Interviewer: The target is glycerol kinase from Bacteroidota.

Target sequence: MKYVSTTALAKEREIDSKELFNEFKKKGWLIKKEGIWTLTKEGKIAGGNTKYNPRYGDYVVWPINLDINQKINKSDKINSSTIGKEFSISAQKINTILAELGWIEKSNVGGWNVTKFGSKNGGIELEAQNGSPYVIWDKSILKNRSFLDSINVATGNNYKENNLSSNEKYTDVDEYRQKYSADYRTQDGHRVRSRAEAMIDDYLYRNGIAHAYERRLPGIDEDVLSDFYILKGNVFIEFWGLEENEKYAARKKKKLEIYAREGFSLIELNDKDIQSIDDILPRKLKKYGINIS

Starting binder: DDDDEDIEEFEKLVMSFFTDEEKDVMEDLLRDDDDDTLEDSVKKYMRVFRRSYRYLREEVEDERERREIRRAYRRAMRRLRRKLQ

Backbone model:
């Protein structure tokens, strides 16, 4: 996304720059604060951002394709408390789920920062009066497939983006999930699809390693799930059972080609590895900067 | 009239070192609002000019140009301070 100053945006749109500033002030996207044009929360929601350059400090920028006529409705943005109400779970648990997805991360000053991945999924980072960062979301998060997958794992429910529509459009992932139920409970409350996966999830949980179960591989055309994703090391985990190695070898090969093509970090585990998980998994995790004492 | 000349001289000098995009950012940073007091506007100019001078002092290698920049900066800042009195 290319970002430009307000004056550059005005020039691109053949609008008088003074008039564009007045319009953004009227919309509440810009205000003067101690003589300085400053981006408001509304302006940030509209798509504005603040950049820093040592030559002139902080300055406001906008996407070159900004819809300057858009109307911002604050009710279209929701926080973790509001999301939690939709699923009858706490805001704290919603934040845990979002962190496990890699969409937010804990701030050094308390609160939550949005990640690049969270921003791509509709997250907007704002600052509370006390300086603590927090994240609000486009209302579409309530129908986001990756988010709903994580909610379902955490709650044991079966929320879907079209909410039990009779004319459901199934993907390969949806068909997989219908065929293979998630009946194994883990210590962190996930529901997983095999005992091996439960052992992996329990290991990660017991060692304080934040992870997502069945995360969709990001930024690819294929609809593919990883078994696990670990935020700290930005690494995926795949478990290959005996049946996967023999009966479904073509699927395994295709999945490995995708991991290699995209340059994703991958830890592969088999049945033997699971039997010695306390020895094997920490060694593999160490390669990605994840240390188990 | 004379006050504005020194301020405009430094602004022009700074802009001569900027790309077109950087000039647009500078225009944004210096943009007045109808609700601005004289004090707010002057303090804004002083802050922006101070940062630009610091940048040029660090980036401009030619000593003759550095001296010219310093002289223009000092004149502009003197005029801006006068406007606050």
């Amino acid at each position: 996304m290319k970002y430009v100053s307000t004056t550059a945006l005005a020039k691109e749109r053949e609008i008088d720059s003074k008039e564009l500033f007045n319009e953004f002030k009227k919309k509440g996207w810009l205000i003067k604060k101690e003589g300085i044009w400053t981006l408001t929360k509304e302006g940030k929601i509209a798509g504005g951002n603040t950049k820093y350059n040592p030559r002139y400090g902080d300055y406001v920028v906008w996407p070159i394709n900004l819809d300057i006529n858009q109307k911002i409705n604050k009710s279209d943005k929701i926080n973790s408390s509001t999301i939690g109400k939709e699923f009858s779970i706490s805001a704290q648990k919603i934040n845990t789920i979002l962190a496990e997805l890699g969409w937010i991360e804990k701030s050094n000053v308390g609160g939550w920062n949005v990640t690049k991945f969270g921003s791509k999924n509709g997250g907007i980072e704002l600052e509370a009066q006390n300086g603590s960062p927090y994240v609000i979301w486009d209302k579409s998060i309530l129908k986001n497939r990756s988010f709903l997958d994580s909610i379902n794992v955490a709650t044991g429910n079966n929320y879907k983006e079209n909410n039990l529509s009779s004319n459901e459009k199934y993907t390969d992932v949806d068909e997989y999930r219908q065929k293979y139920s998630a009946d194994y409970r883990t210590q962190d409350g996930h529901r997983v699809r095999s005992r091996a996966e439960a052992m992996i999830d329990d290991y990660l949980y017991r060692n304080g390693i934040a992870h997502a179960y069945e995360r969709r591989l990001p930024g690819i055309d294929e609809d593919v799930l990883s078994d696990f994703y670990i935020l700290k090391g930005n690494v995926f985990i795949e478990f290959w059972g005996l049946e996967e190695n023999e009966k479904y070898a073509a699927r395994k090969k295709k999945k490995l080609e995708i991991y290699a093509r995209e340059g994703f970090s991958l830890i592969e585990l088999n049945d033997k590895d699971i039997q010695s998980i306390d020895d094997i998994l920490p060694r593999k995790l160490k390669k990605y900067g994840i240390n188990i004492s | 009239d004379d006050d504005d000349e020194d301020i405009e001289e430094f602004e022009k000098l700074v802009m001569s070192f900027f790309t077109d995009e950087e000039k647009d950012v500078m225009e944004d940073l210096l943009r007045d609002d109808d609700d601005d007091t004289l004090e707010d506007s002057v303090k804004k100019y002083m802050r922006v000019f101070r940062r630009s001078y610091r940048y040029l002092r660090e980036e401009v290698e030619d000593e003759r140009e550095r001296r010219e920049i310093r002289r223009a900066y000092r004149r502009a800042m003197r005029r801006l301070r006068r406007k606050l009195q």

Designer: All structures and binding effects here come from computation, not measurement.

Interviewer: What does E22M do?

Designer: The modelled interface improves, and this mutant becomes the template. In the binder's second helix, Glu22 packs against the target's Arg55 and Tyr56 and forms a salt bridge with that arginine. Methionine keeps the packing without the charge. The bridge seems dispensable, though the contacts don't explain the gain.

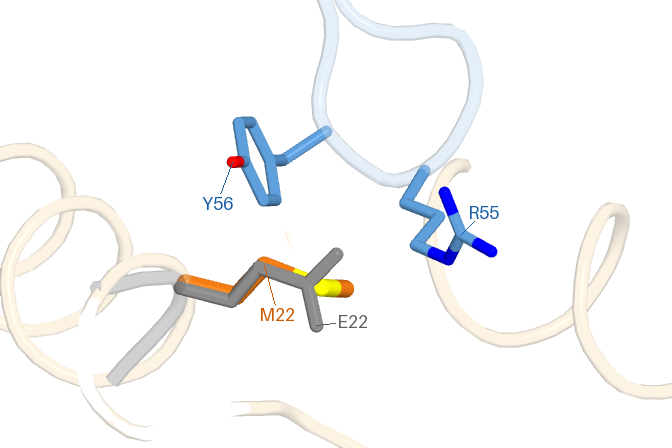
E22M beside the target's Arg55 and Tyr56, with the old side chain gray, the new one orange and target residues blue. These views use one predicted model apiece and draw its polar contacts as dashes; the text counts only contacts that most of the models share.

Interviewer: And R31M together with R51N?

Designer: Predicted affinity falls sharply. At loop position 31, methionine retains arginine's backbone hydrogen bonds but loses the side-chain bonds to the target's Thr7 and Ser17. In the third helix, Arg51 hydrogen-bonds to the target's Tyr52 and lies against Tyr56 and Gly57, whereas the shorter asparagine hardly reaches the surface. Either mutation could be responsible.

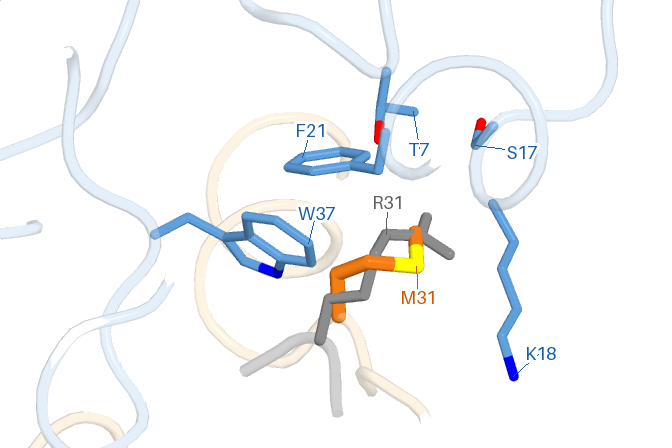
R31M with the target's Thr7, Ser17, Lys18, Phe21 and Trp37.

Interviewer: What about V25Y with Y55W?

Designer: That mutant ranks lower. Val25, in the second helix, rests on the target's Tyr56 and Tyr59; tyrosine also reaches Val4, Ser5 and Val61. In the third helix, Trp55 keeps tyrosine's packing on the target's Pro54 and Arg55 but drops its hydrogen bond to Arg55. Crowding or that missing bond could explain it.

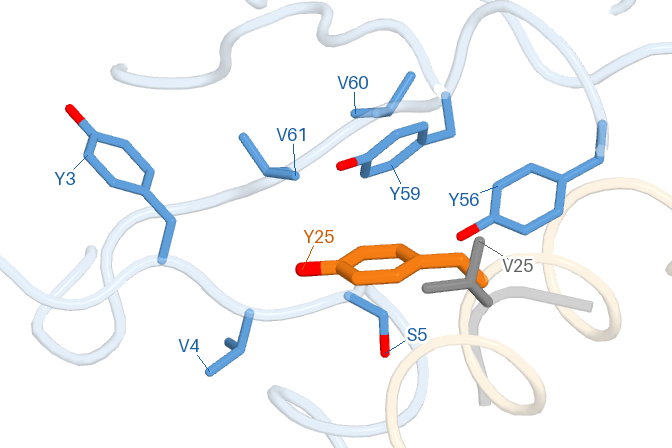
V25Y among the target's Val4, Ser5, Tyr56, Tyr59 and Val61.

Interviewer: How does D35E fare?

Designer: It ranks about level, so the template stays. Either acid at this loop position forms a salt bridge with the target's Lys25, suggesting some latitude in length.

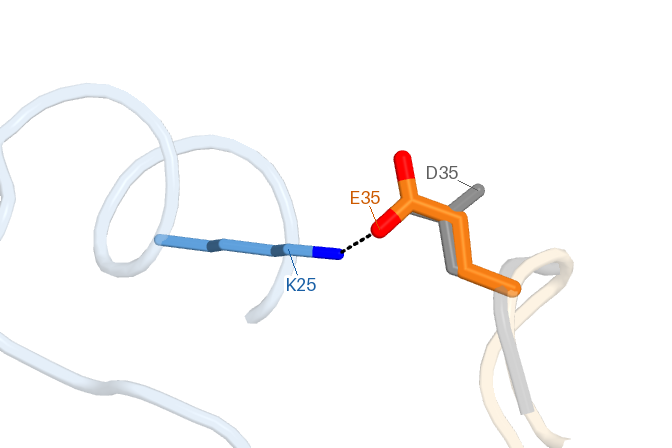
D35E beside the target's Lys25.

Interviewer: And D35W?

Designer: A large predicted loss, with no reliable bound arrangement to inspect. Tryptophan cannot pair with the charge on the target's Lys25, and its bulk may also disturb the loop.

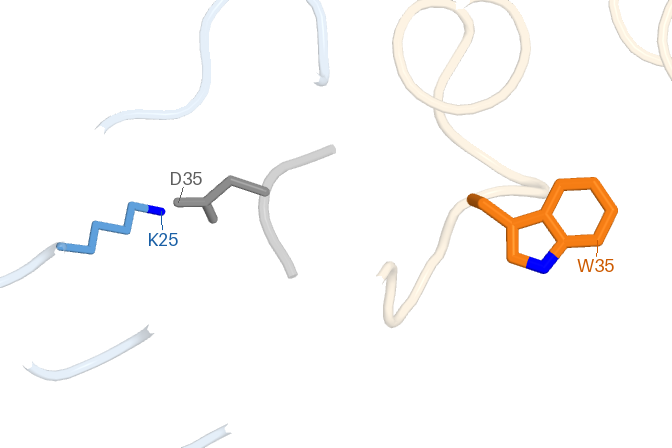
D35W laid onto the template's pose, near the target's Lys25.

Interviewer: What happens with K44N?

Designer: It is predicted to bind better and becomes the template. Lys44, in the third helix, puts a positive charge near the target's Lys32. Neutral asparagine instead nestles against the target's Gly35 and hydrogen-bonds to its backbone. Both relief from repulsion and the new bond probably help.

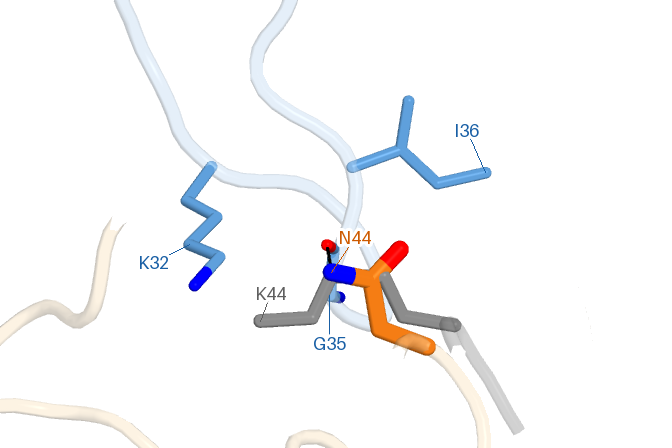
K44N near the target's Lys32, Gly35 and Ile36.

Interviewer: Next, F18Y with M22H?

Designer: Predicted affinity rises, and both mutations enter the template. Met22 by now touches only the target's Arg55, while histidine packs against and hydrogen-bonds to both Arg55 and Tyr56. At loop position 18, tyrosine keeps phenylalanine's contact with Arg55 but leaves Tyr56. Histidine's polar ring is a plausible contributor, but the two effects can't be separated.

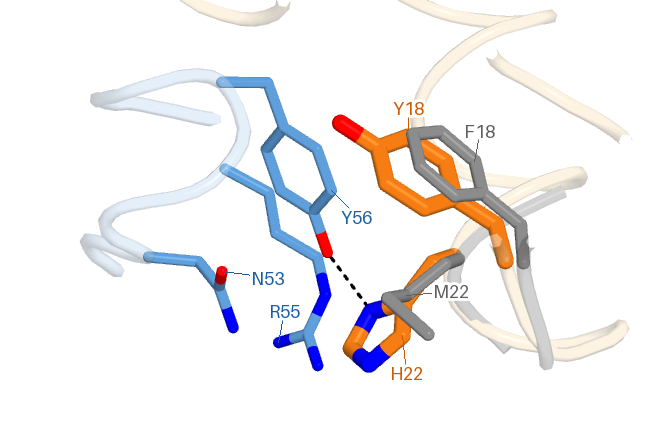
M22H and F18Y beside the target's Asn53, Arg55 and Tyr56.

Interviewer: What does D28M change?

Designer: The modelled interface deteriorates badly. Asp28, in the second helix, hydrogen-bonds to the backbone of the target's Thr6 and Thr7, at the start of a helix, where exposed amides suit a negative charge. The mutant has a bond to Thr7 through its own backbone and packs on the target's Phe21 and Tyr59, but methionine probably cannot replace that helix cap.

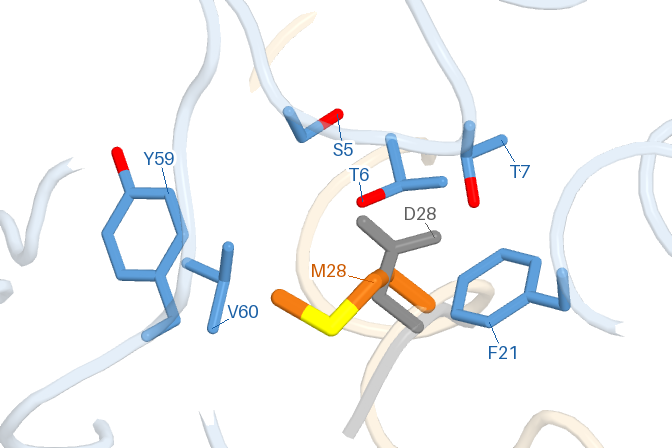
D28M with the target's Thr6, Thr7, Phe21 and Tyr59.

Interviewer: And D24I, a turn earlier on that helix?

Designer: It ranks lower. Isoleucine still touches the target's Thr7 and Lys11 and adds Ala8, but gives up aspartate's salt bridge with Lys11. Charge pairing appears to matter more here than extra packing.

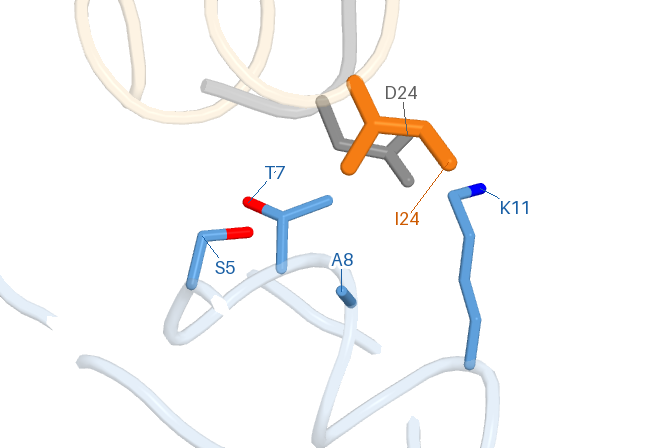
D24I near the target's Thr7, Ala8 and Lys11.

Interviewer: How about D32W?

Designer: Predicted binding is essentially unchanged, and Asp32 stays. Both side chains at this loop position only graze the target's Lys32 and Trp37, so the large ring seems to find little to grip.

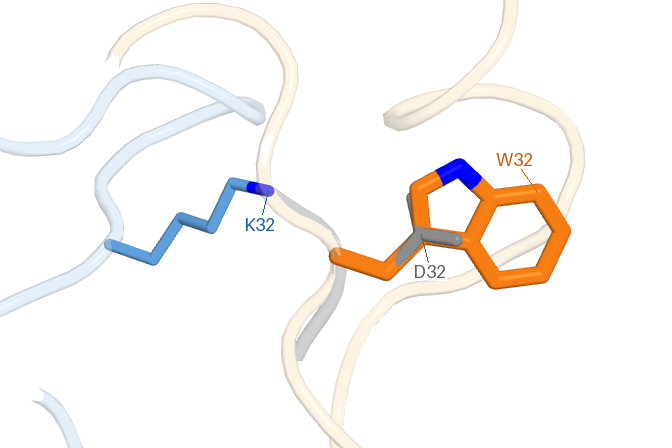
D32W near the target's Lys32.

Interviewer: And E27Q?

Designer: The ranking holds steady, as does the template. Glutamate and glutamine alike just brush the target's Thr7 and Ser17 from the second helix, so this charge appears to contribute little.

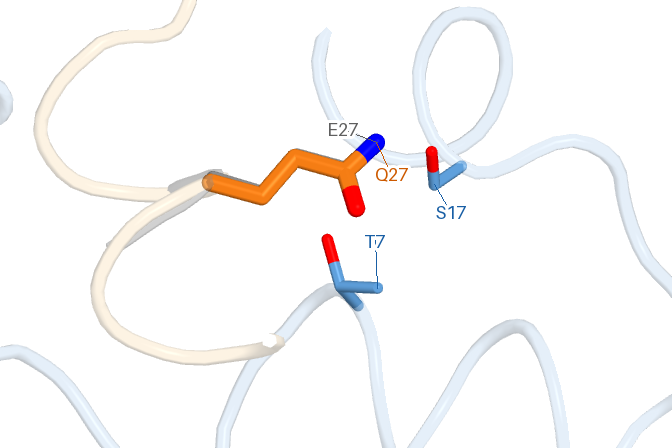
E27Q near the target's Thr7 and Ser17.

Interviewer: What comes of Y18I with R31Y?

Designer: The pair is predicted to bind worse. Ile18 largely loses tyrosine's contact with the target's Arg55, and the binder's His22 also lets go of it. Tyr31 keeps the backbone bonds and packs on the target's Lys18, Phe21 and Trp37, but lacks arginine's bonds to Thr7 and Ser17. Neither mutation can be singled out.

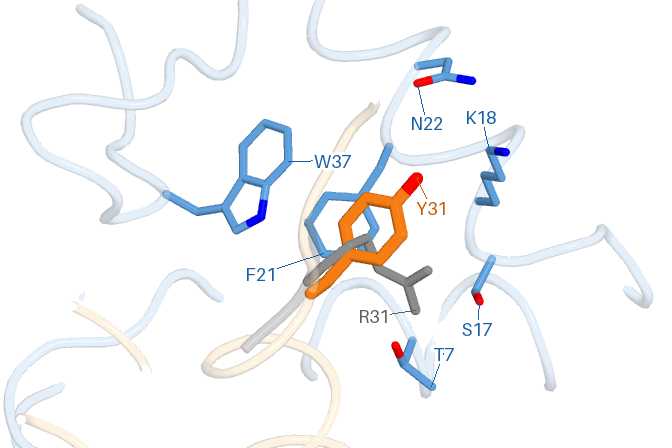
R31Y among the target's Thr7, Ser17, Lys18, Phe21 and Trp37.

Interviewer: What about D28L?

Designer: Predicted affinity drops steeply, and no trustworthy pose emerges. Like methionine, leucine has no side-chain oxygen for the backbone amides of the target's Thr6 and Thr7, which supports the capping explanation.

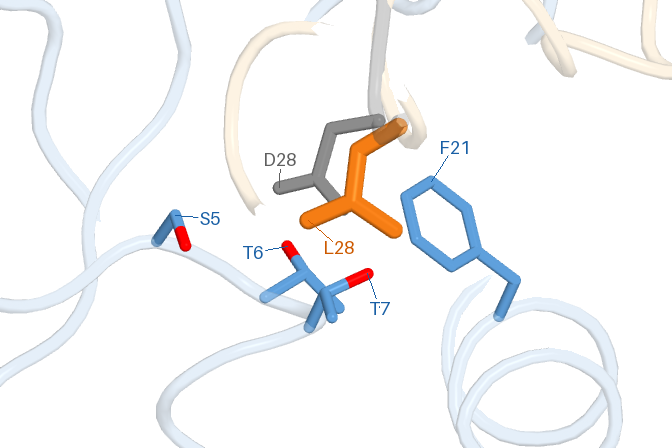
D28L laid onto the template's pose, by the target's Thr6, Thr7 and Phe21.

Interviewer: And V25W?

Designer: A predicted loss. Tryptophan extends beyond valine's contacts to the target's Val4, Ser5 and Val61, as tyrosine does. Meanwhile, the binder's Met26 loses contact with the target's Tyr56, and Leu29 with Tyr59. A big ring may displace its neighbors.

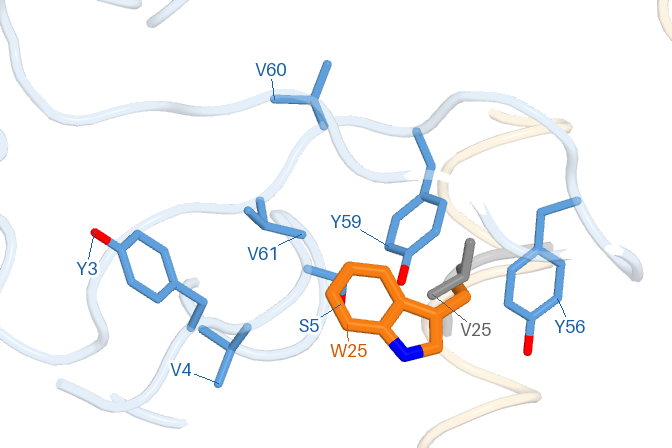
V25W among the target's Val4, Ser5, Tyr56, Tyr59 and Val61.

Interviewer: What does R31M do alone?

Designer: It ranks about the same, so Arg31 stays. Methionine loses the bonds to the target's Thr7 and Ser17 but keeps the backbone bonds to Lys32 and Trp37, and packs on Ser17, Lys18, Phe21 and Trp37. The earlier large loss therefore probably reflects R51N or the combination, although the template has since changed.

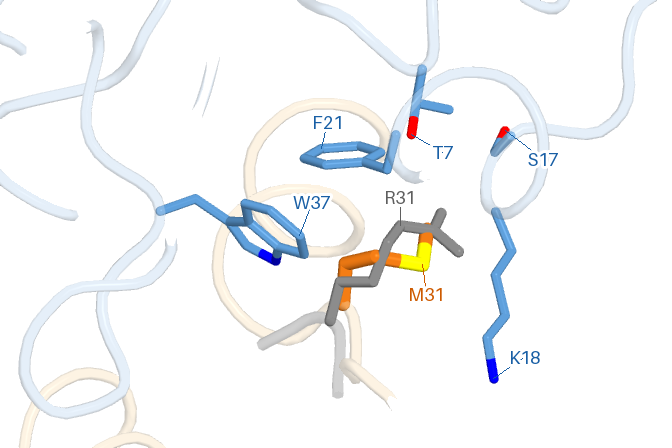
R31M with the target's Thr7, Ser17, Lys18, Phe21 and Trp37.

Interviewer: Which design comes out best?

Designer: The one carrying F18Y, E22H and K44N. It ranks far above the start, with a confidently modelled interface.

Final binder: DDDDEDIEEFEKLVMSFYTDEHKDVMEDLLRDDDDDTLEDSVKNYMRVFRRSYRYLREEVEDERERREIRRAYRRAMRRLRRKLQ

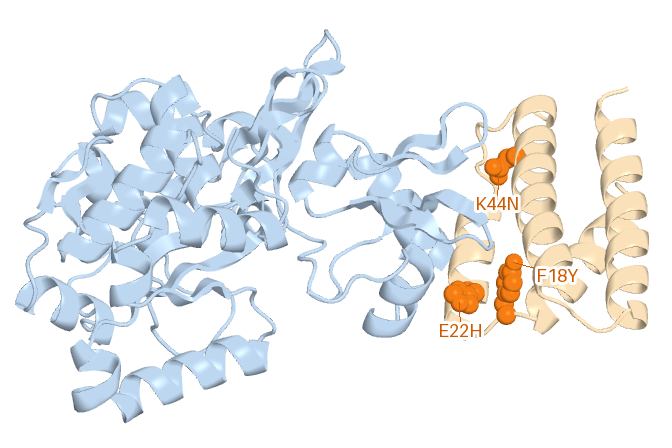
The final complex, with the target pale blue, the binder pale orange and side chains that differ from the start as orange spheres.

Interviewer: So what does this target want from a binder?

Designer: The predictions favor Asp28 capping the target's helix at Thr6 and Thr7, Asp24 facing its Lys11, and either acid at 35 facing its Lys25. Replacing these with hydrophobic residues brings predicted losses, especially at 28 and 35. Near the target's Lys32, they favor neutral, polar Asn44 over lysine.

Around the target's Arg55, Tyr56 and Tyr59, they favor Tyr18 with His22, and compact Val25 over a large aromatic. The binder's Arg51 and Tyr55 look worth keeping, though neither is changed alone. Position 31 bonds through its backbone and accepts arginine or methionine, while peripheral positions 27 and 32 tolerate the mutations tried. Avoid trading a well-placed acid for bulk just to touch more of the target.